The target is a bacterial protein containing a DUF3990 domain.

Target sequence: MNIWELRNMLVYHGTTLEIKEPRIIKTEIGRDFGFAFYTTDIKEQAERWAVRRAKIQSRKEKKPVKAVVNVYEWERADSDIKEFDGASLEWLDMVVNCRSDLNFKHEHDIVIGKIANDNVGETVSYVLQGIMRKEDAVERLKFEKINNQIAFCTERSLSQLKFIKSYIVEG

Its site combines loops, including the stretch from T27 to R31, with helices bearing R52, R53, K60, R99 and L128.

The starting design is a 69-residue minibinder: MKLDYKFNIDGVDIELYLVDKDGGYYEYDVKLTKDDKTQYFDLYIPTAFLNKKLRKYILLIYKIFLENI

The two are predicted to dock like this:
Amino acid sequence: MNIWELRNMLVYHGTTLEIKEPRIIKTEIGRDFGFAFYTTDIKEQAERWAVRRAKIQSRKEKKPVKAVVNVYEWERADSDIKEFDGASLEWLDMVVNCRSDLNFKHEHDIVIGKIANDNVGETVSYVLQGIMRKEDAVERLKFEKINNQIAFCTERSLSQLKFIKSYIVEG
Amino acid sequence: MKLDYKFNIDGVDIELYLVDKDGGYYEYDVKLTKDDKTQYFDLYIPTAFLNKKLRKYILLIYKIFLENI
Repeated sequence: MNIWELRNMLVYHGTTLEIKEPRIIKTEIGRDFGFAFYTTDIKEQAERWAVRRAKIQSRKEKKPVKAVVNVYEWERADSDIKEFDGASLEWLDMVVNCRSDLNFKHEHDIVIGKIANDNVGETVSYVLQGIMRKEDAVERLKFEKINNQIAFCTERSLSQLKFIKSYIVEG
Repeated sequence: MKLDYKFNIDGVDIELYLVDKDGGYYEYDVKLTKDDKTQYFDLYIPTAFLNKKLRKYILLIYKIFLENI
């Protein structure tokens, strides 16, 4: 590990707008880790999300909408950071609680974990439905070790993000 | 977009438009309107809860809407 890699930790937020000043998004209900500003360190993942959001918004507004990726430098500071070990039992408990109990609130500033979409999201849904035990879900997800979602859950955590640039994604 | 659900709570019209089904959950665009004020929310609701807990999600969104207007 070299010092320049640590100082150049970039995170990405895919959407339809340039966002120089990120905020906790209170209009998104039922996300994996609750209300937050959601980012990823995987540029291509943010690009796919931006394109998806642009297509959805374009259908809603019945006009072309730009897919935009916002790029931030994340300077990690002393804060309450919860970093899961991929789709572990602890991660599953958090996601299930956040999606099933609207009064559930964790108290972390930043949460780092696996995004619960696609086949991972289906497995979470089987647990929520009572069809699959959590132990069986964790075994099914044992190879999902790459954390690809970084949620900034408090206003003070957002101070660790410095806007670098935004760019338009070709669809 | 398809309108799947419509509610009215104390004069607030609440409409849920289906956006996508993926990963064991539904994504809804939720439009709330009272008088001339409109606000939108994104709702991610697990498939398991659509028939059982939808009203709890709508009540939360309704309360947030009232705080914003």

All structures and binding effects here are computed, and however reasonable they look, none has been measured. Each variant carries substitutions in the binder and is compared with the reference, the best design up to that point.

## Variant 1

What does D22Y/Y57F do, in binder strand 2 and the helix?

Prediction: Affinity is computed to be far lower. In the reference, D22 sits near the like-charged target D118, while Y57 touches target I29 and L102 and hydrogen-bonds to the R99 backbone. Phenylalanine cannot make that bond, but the variant cannot be placed reliably, so the cause stays open.

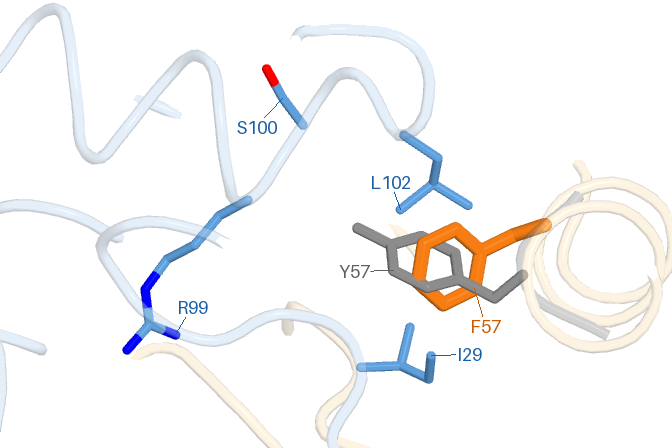
Y57F overlaid on the earlier pose near target I29, R99, S100 and L102, with the old side chain gray, the new one orange and target residues blue. Here and below, any dashes link polar atoms that lie close in one sampled model; only those that persist from model to model count as bonds in the text.

## Variant 2

How does Y44F/Y57F fare, removing hydroxyls from strand 4 and the helix?

Prediction: It is inferior by the score. In the reference, Y44 pairs its backbone with target I29 and rests against G30 and R31. Both rings survive, but the modelled pose is again too uncertain to explain the loss.

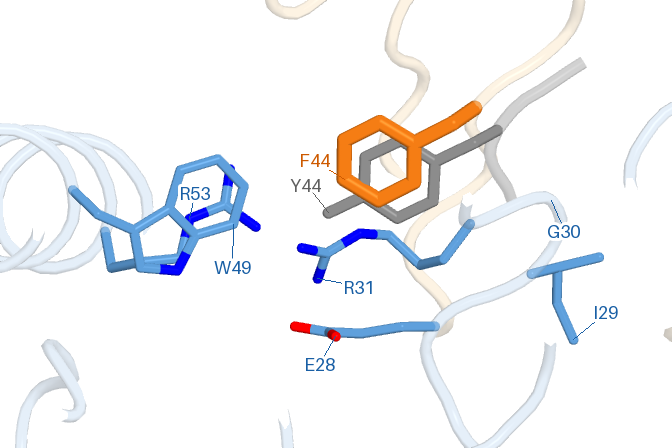
Y44F beside target E28 to R31, W49 and R53.

## Variant 3

What happens with D22Y/Y25Q, in strands 2 and 3?

Prediction: The pair is expected to enhance affinity, and it becomes the reference. Y22 removes the like-charge pairing with target D118, lies against R52 and N117, and hydrogen-bonds to N117. Q25 keeps the old tyrosine's contact with target R99 and adds a hydrogen bond to the G30 backbone. Nearby, the binder's backbone bonds shift from target E122 and S125 to R99. Less repulsion and new polar contacts may both contribute.

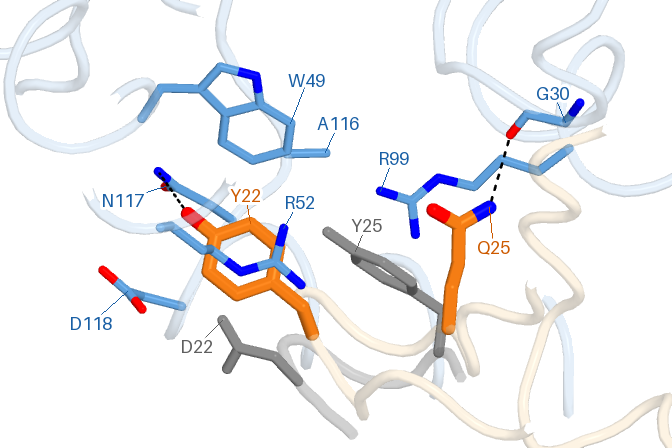
D22Y/Y25Q among target G30, W49, R52, R99, N117 and D118.

## Variant 4

What about Y40L/P46Y, both in strand 4?

Prediction: This variant is less likely to bind, by the model. L40 gives up the tyrosine's contact with target K60 and only grazes T27. Y46 adds target V124 to the proline's contacts with R99 and L128, but binder Y22, G23 and Q25 lose their hydrogen bonds. The larger ring may shift the binder, though either substitution could be responsible.

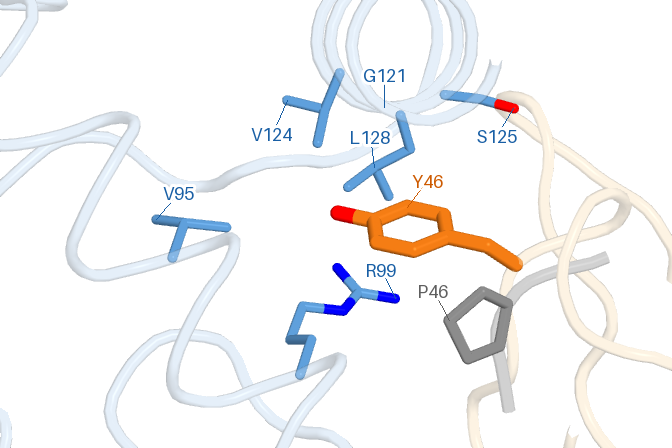
P46Y near target R99, V124, S125 and L128.

## Variant 5

How does L60R/I61L in the helix compare?

Prediction: The score is essentially unchanged, so the reference stays. R60 touches target L102 as leucine did, probably through its hydrocarbon stem, and L61 keeps the contact with target I29. Elsewhere, gains at target I56 and R52 accompany losses at R52 and K60.

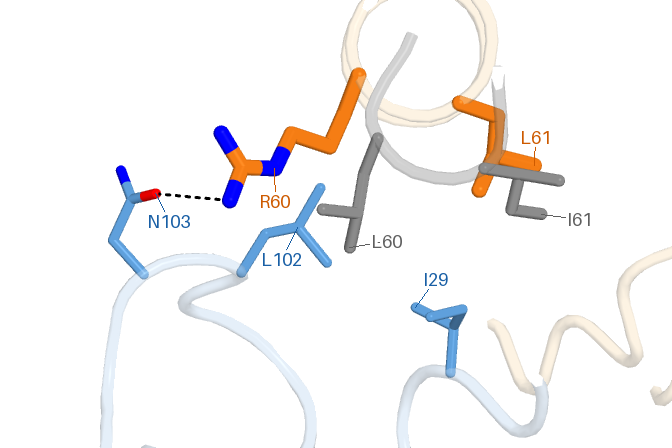
L60R/I61L with target I29, L102 and N103.

## Variant 6

What follows from Y22F/Q25I, making both positions nonpolar?

Prediction: The change is computed to be unfavorable. F22 lacks the hydroxyl that bonded to target N117 and now only brushes R52, N117 and D118. I25 still meets target R99 but cannot bond to the G30 backbone. Binder G23 also loses its bond to R99, which suggests that polar groups help seat this edge.

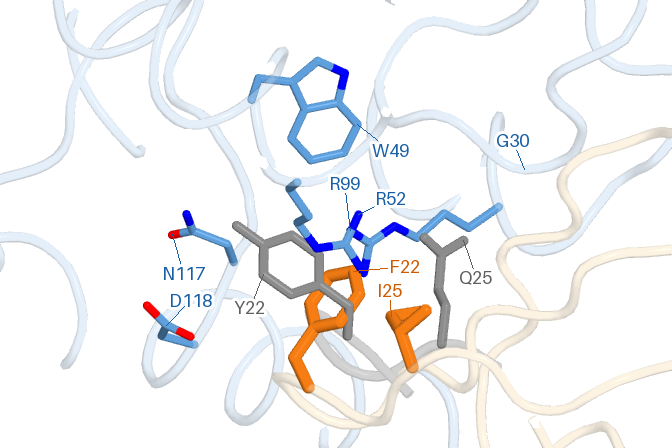
Y22F/Q25I near target G30, R52, R99, N117 and D118.

## Variant 7

What is the effect of T47V/F49L, at the start of the helix?

Prediction: Computed affinity holds about steady, and neither substitution is kept. T47 only skims target S125, and valine finds no lasting partner. L49 retains the phenylalanine's contact with target S100 but not with L128, a loss that appears tolerable here.

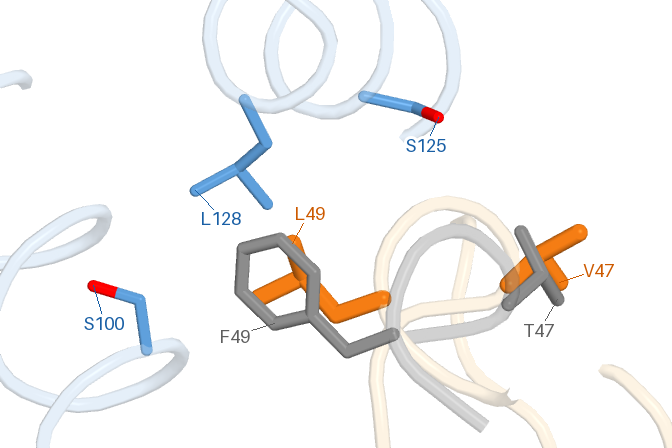
T47V/F49L with target S100, S125 and L128.

## Variant 8

How does D29E/F41Q perform, in strands 3 and 4?

Prediction: It is expected to reduce affinity. Binder E29 keeps the salt bridge to target K60 but fits less closely against it. Q41 scarcely reaches target T27 and I29, which the phenylalanine covered. Losing that nonpolar cover is a plausible cause, although binder E27 also loses its salt bridge to target R52.

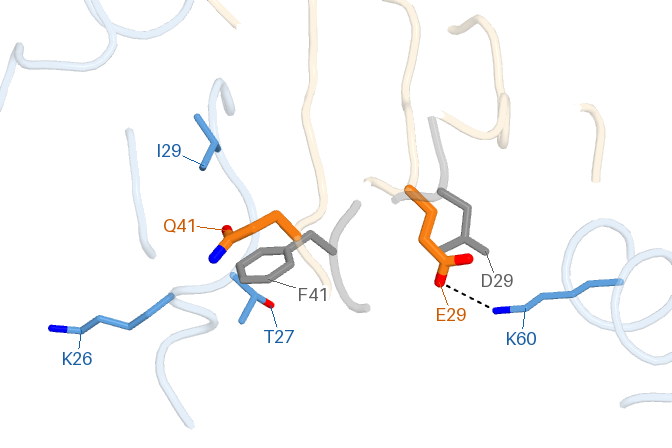
D29E/F41Q near target K26, T27, I29 and K60.

## Variant 9

What comes of Y44K/Y57I, replacing both aromatic rings?

Prediction: The variant is far less likely to bind, by the model. In the reference, Y44 lies along target I29 to R31, while Y57 touches L102 and bonds to the R99 backbone. Lysine would bring positive charge near target R31, but without a dependable pose that explanation is only a guess.

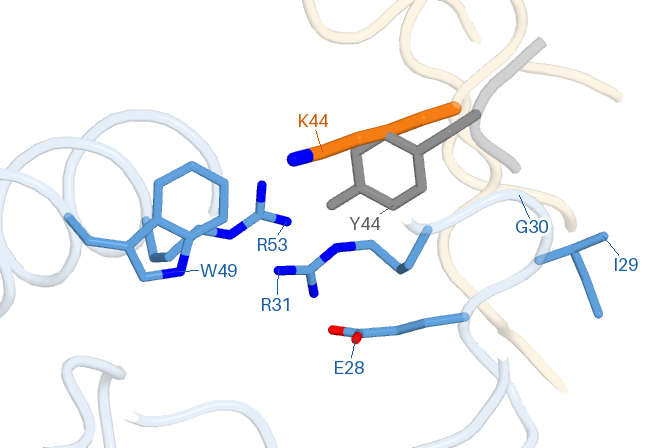
Y44K overlaid on the earlier pose beside target E28 to R31, W49 and R53.

## Variant 10

And L43M/Y44T, side by side in strand 4?

Prediction: By the score, this pair is greatly inferior. M43 still touches target I29. T44 keeps the backbone pairing but loses the ring's contacts with target I29, G30 and R31, and the hydrogen bonds from binder Y22, G23 and Q25 to N117, R99 and G30 disappear. Backbone pairing alone seems insufficient to seat the strand.

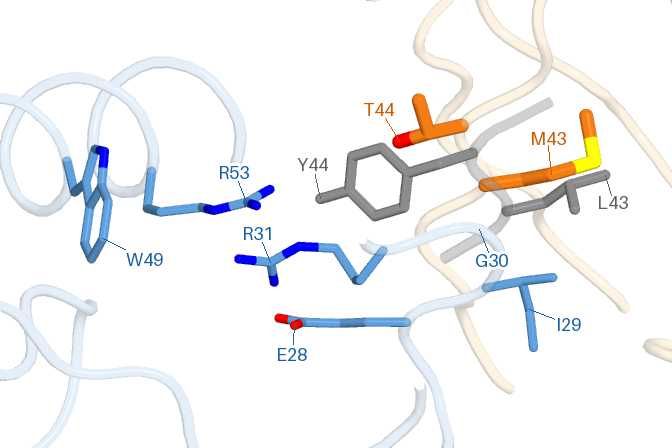
L43M/Y44T beside target E28 to R31, W49 and R53.

## Variant 11

What does A48V/L60K do in the helix?

Prediction: Modelled affinity is higher, and this variant becomes the reference. V48 extends the alanine's contact with target Q129 to L128, while binder K60 touches target L102 as leucine did. The added nonpolar contact may help, but the two substitutions are not tested separately.

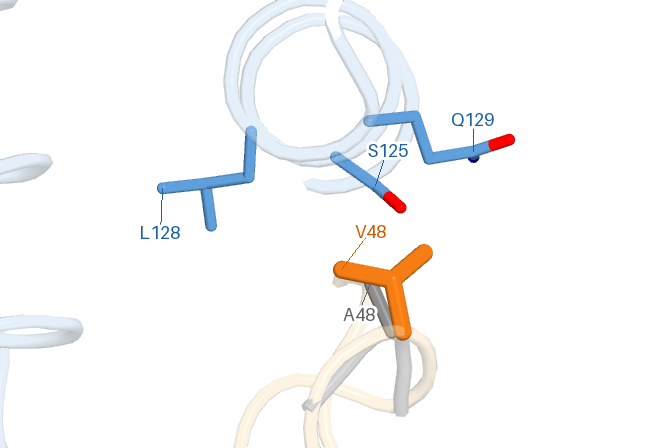
A48V against target S125, L128 and Q129.

## Variant 12

How does Y44I/Y57A fare, with aliphatic side chains at both positions?

Prediction: A large reduction in affinity is expected. I44 keeps the backbone pairing and touches target G30, but loses R31. A57 hardly reaches target L102 and cannot bond to the R99 backbone. Binder G23 and Q25 lose their hydrogen bonds too. New contacts at target S100 and F35 apparently cannot make up for the missing rings.

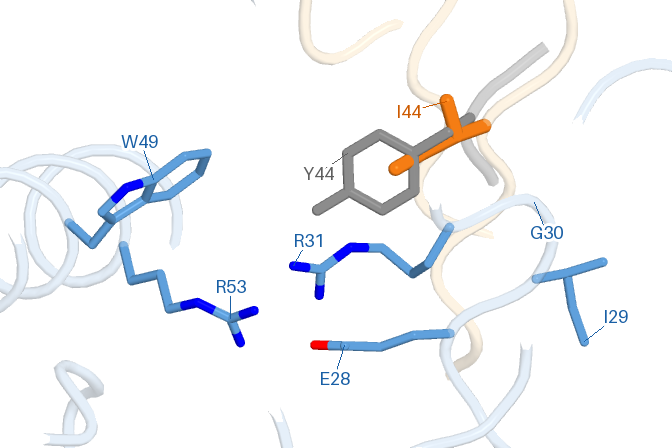
Y44I beside target E28 to R31, W49 and R53.

## Variant 13

What about Y44L/F49T, in strand 4 and the helix?

Prediction: The pair is computed to be strongly unfavorable. L44 preserves the tyrosine's contacts with target I29, G30 and R31, so these do not explain the drop. T49 loses target S100 and L128, and binder P46 and V48 slip from R99 and L128, respectively. Threonine may be too small or polar here, though leucine may also fit less well than a flat ring.

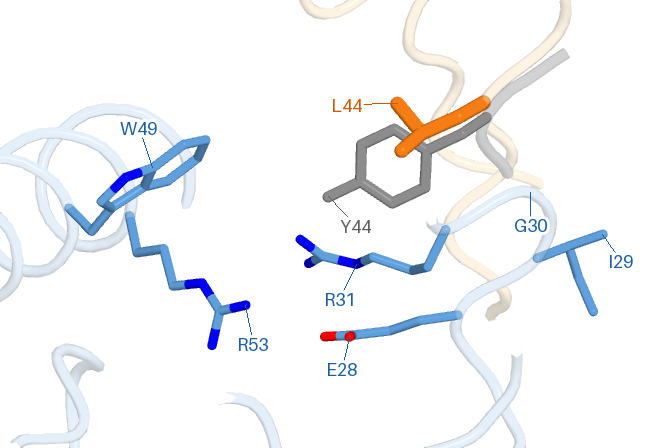
Y44L beside target E28 to R31, W49 and R53.

## Variant 14

What happens with M1F/D42N, at the N-terminus and in strand 4?

Prediction: The score shows no real difference, and the reference stands. F1 adds target I56 and R59 to the methionine's contact with K60. N42 keeps the backbone bonds to target T27 and I29, shedding both the like-charge pairing with E28 and the salt bridge to R53. These effects may cancel.

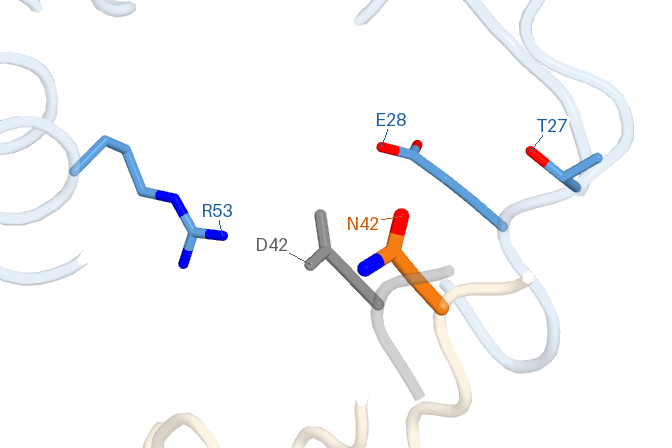
D42N with target T27, E28 and R53.

## Variant 15

How does E27I/Y57F compare, in strand 3 and the helix?

Prediction: It is superior by the score and becomes the reference. I27 gives up the glutamate's salt bridges to target R52 and R53, barely reaching the latter. F57 keeps target L102 but loses the bond to R99. Meanwhile, binder D20 gains a salt bridge to target R53 and contact with I56, and the K21 backbone bonds to R52. Strand 2 may settle more closely, outweighing the losses. Y57F also appears in two losing variants, so its effect may depend on the surrounding sequence.

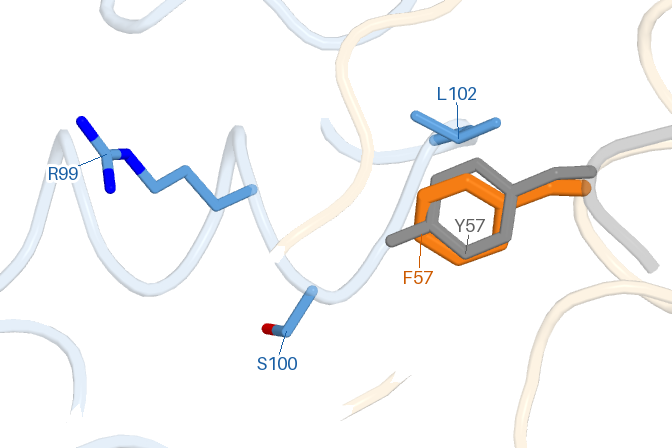
Y57F near target R99, S100 and L102.

## Variant 16

What is the effect of Y44F/T47V, in strand 4 and the helix?

Prediction: Computed affinity is about level, so neither substitution is kept. F44 reproduces the tyrosine's contacts with target E28 to R31 and its backbone pairing, while V47 loses a faint touch on S125. The hydroxyl at 44 seems dispensable in this background, despite the loss in variant 2.

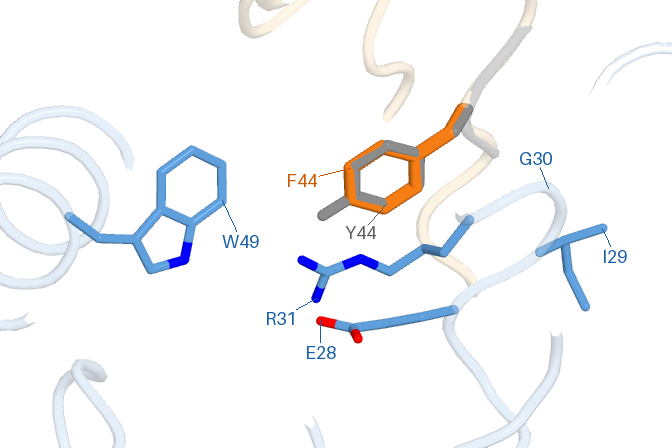
Y44F beside target E28 to R31 and W49.

## The resulting design

The best design is variant 15, carrying D22Y/Y25Q/E27I/A48V/Y57F/L60K. It is far superior to the start by the score, and its interface is modelled with confidence.

Final sequence: MKLDYKFNIDGVDIELYLVDKYGGQYIYDVKLTKDDKTQYFDLYIPTVFLNKKLRKFILKIYKIFLENI

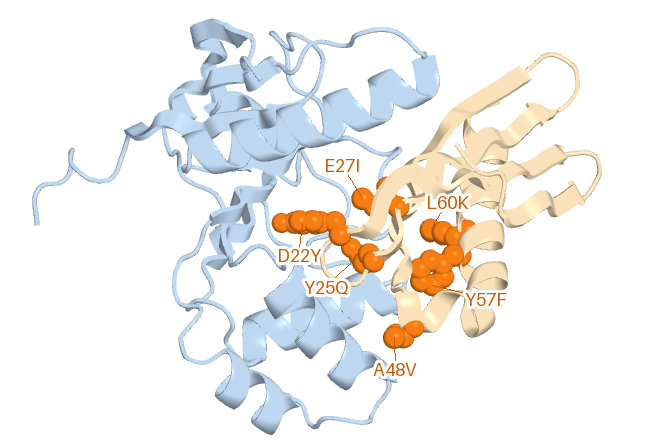
The final complex, with the target pale blue, the binder pale orange and the side chains that differ from the start as orange spheres.

## What this target wants

The predictions favor a strand whose backbone, at binder positions 42 and 44, pairs with target T27 and I29. Nonpolar side chains at binder 41, 43 and 61 gather around I29, and an aromatic ring at 44 lies along the target loop. Every variant with a nonaromatic residue at 44 fares far worse, though each carries a second substitution.

Along the neighboring strands, the predictions favor tyrosine at 22 against target W49, R52 and N117, together with glutamine at 25 bonding to the G30 backbone. Aspartates at binder 20 and 29 meet the target's positive charges, the first at R52 and R53 and the second at K60. An acid at 27 is unnecessary.

In the helix, the favored design has valine at 48 by target Q129, a sizeable nonpolar residue at 49 by S100 and L128, and a ring at 57 and lysine at 60 by L102. The computed losses argue against making both 22 and 25 nonpolar and, less directly, against a polar residue at 41, a bulky one at 46, or small ones at 49 and 57.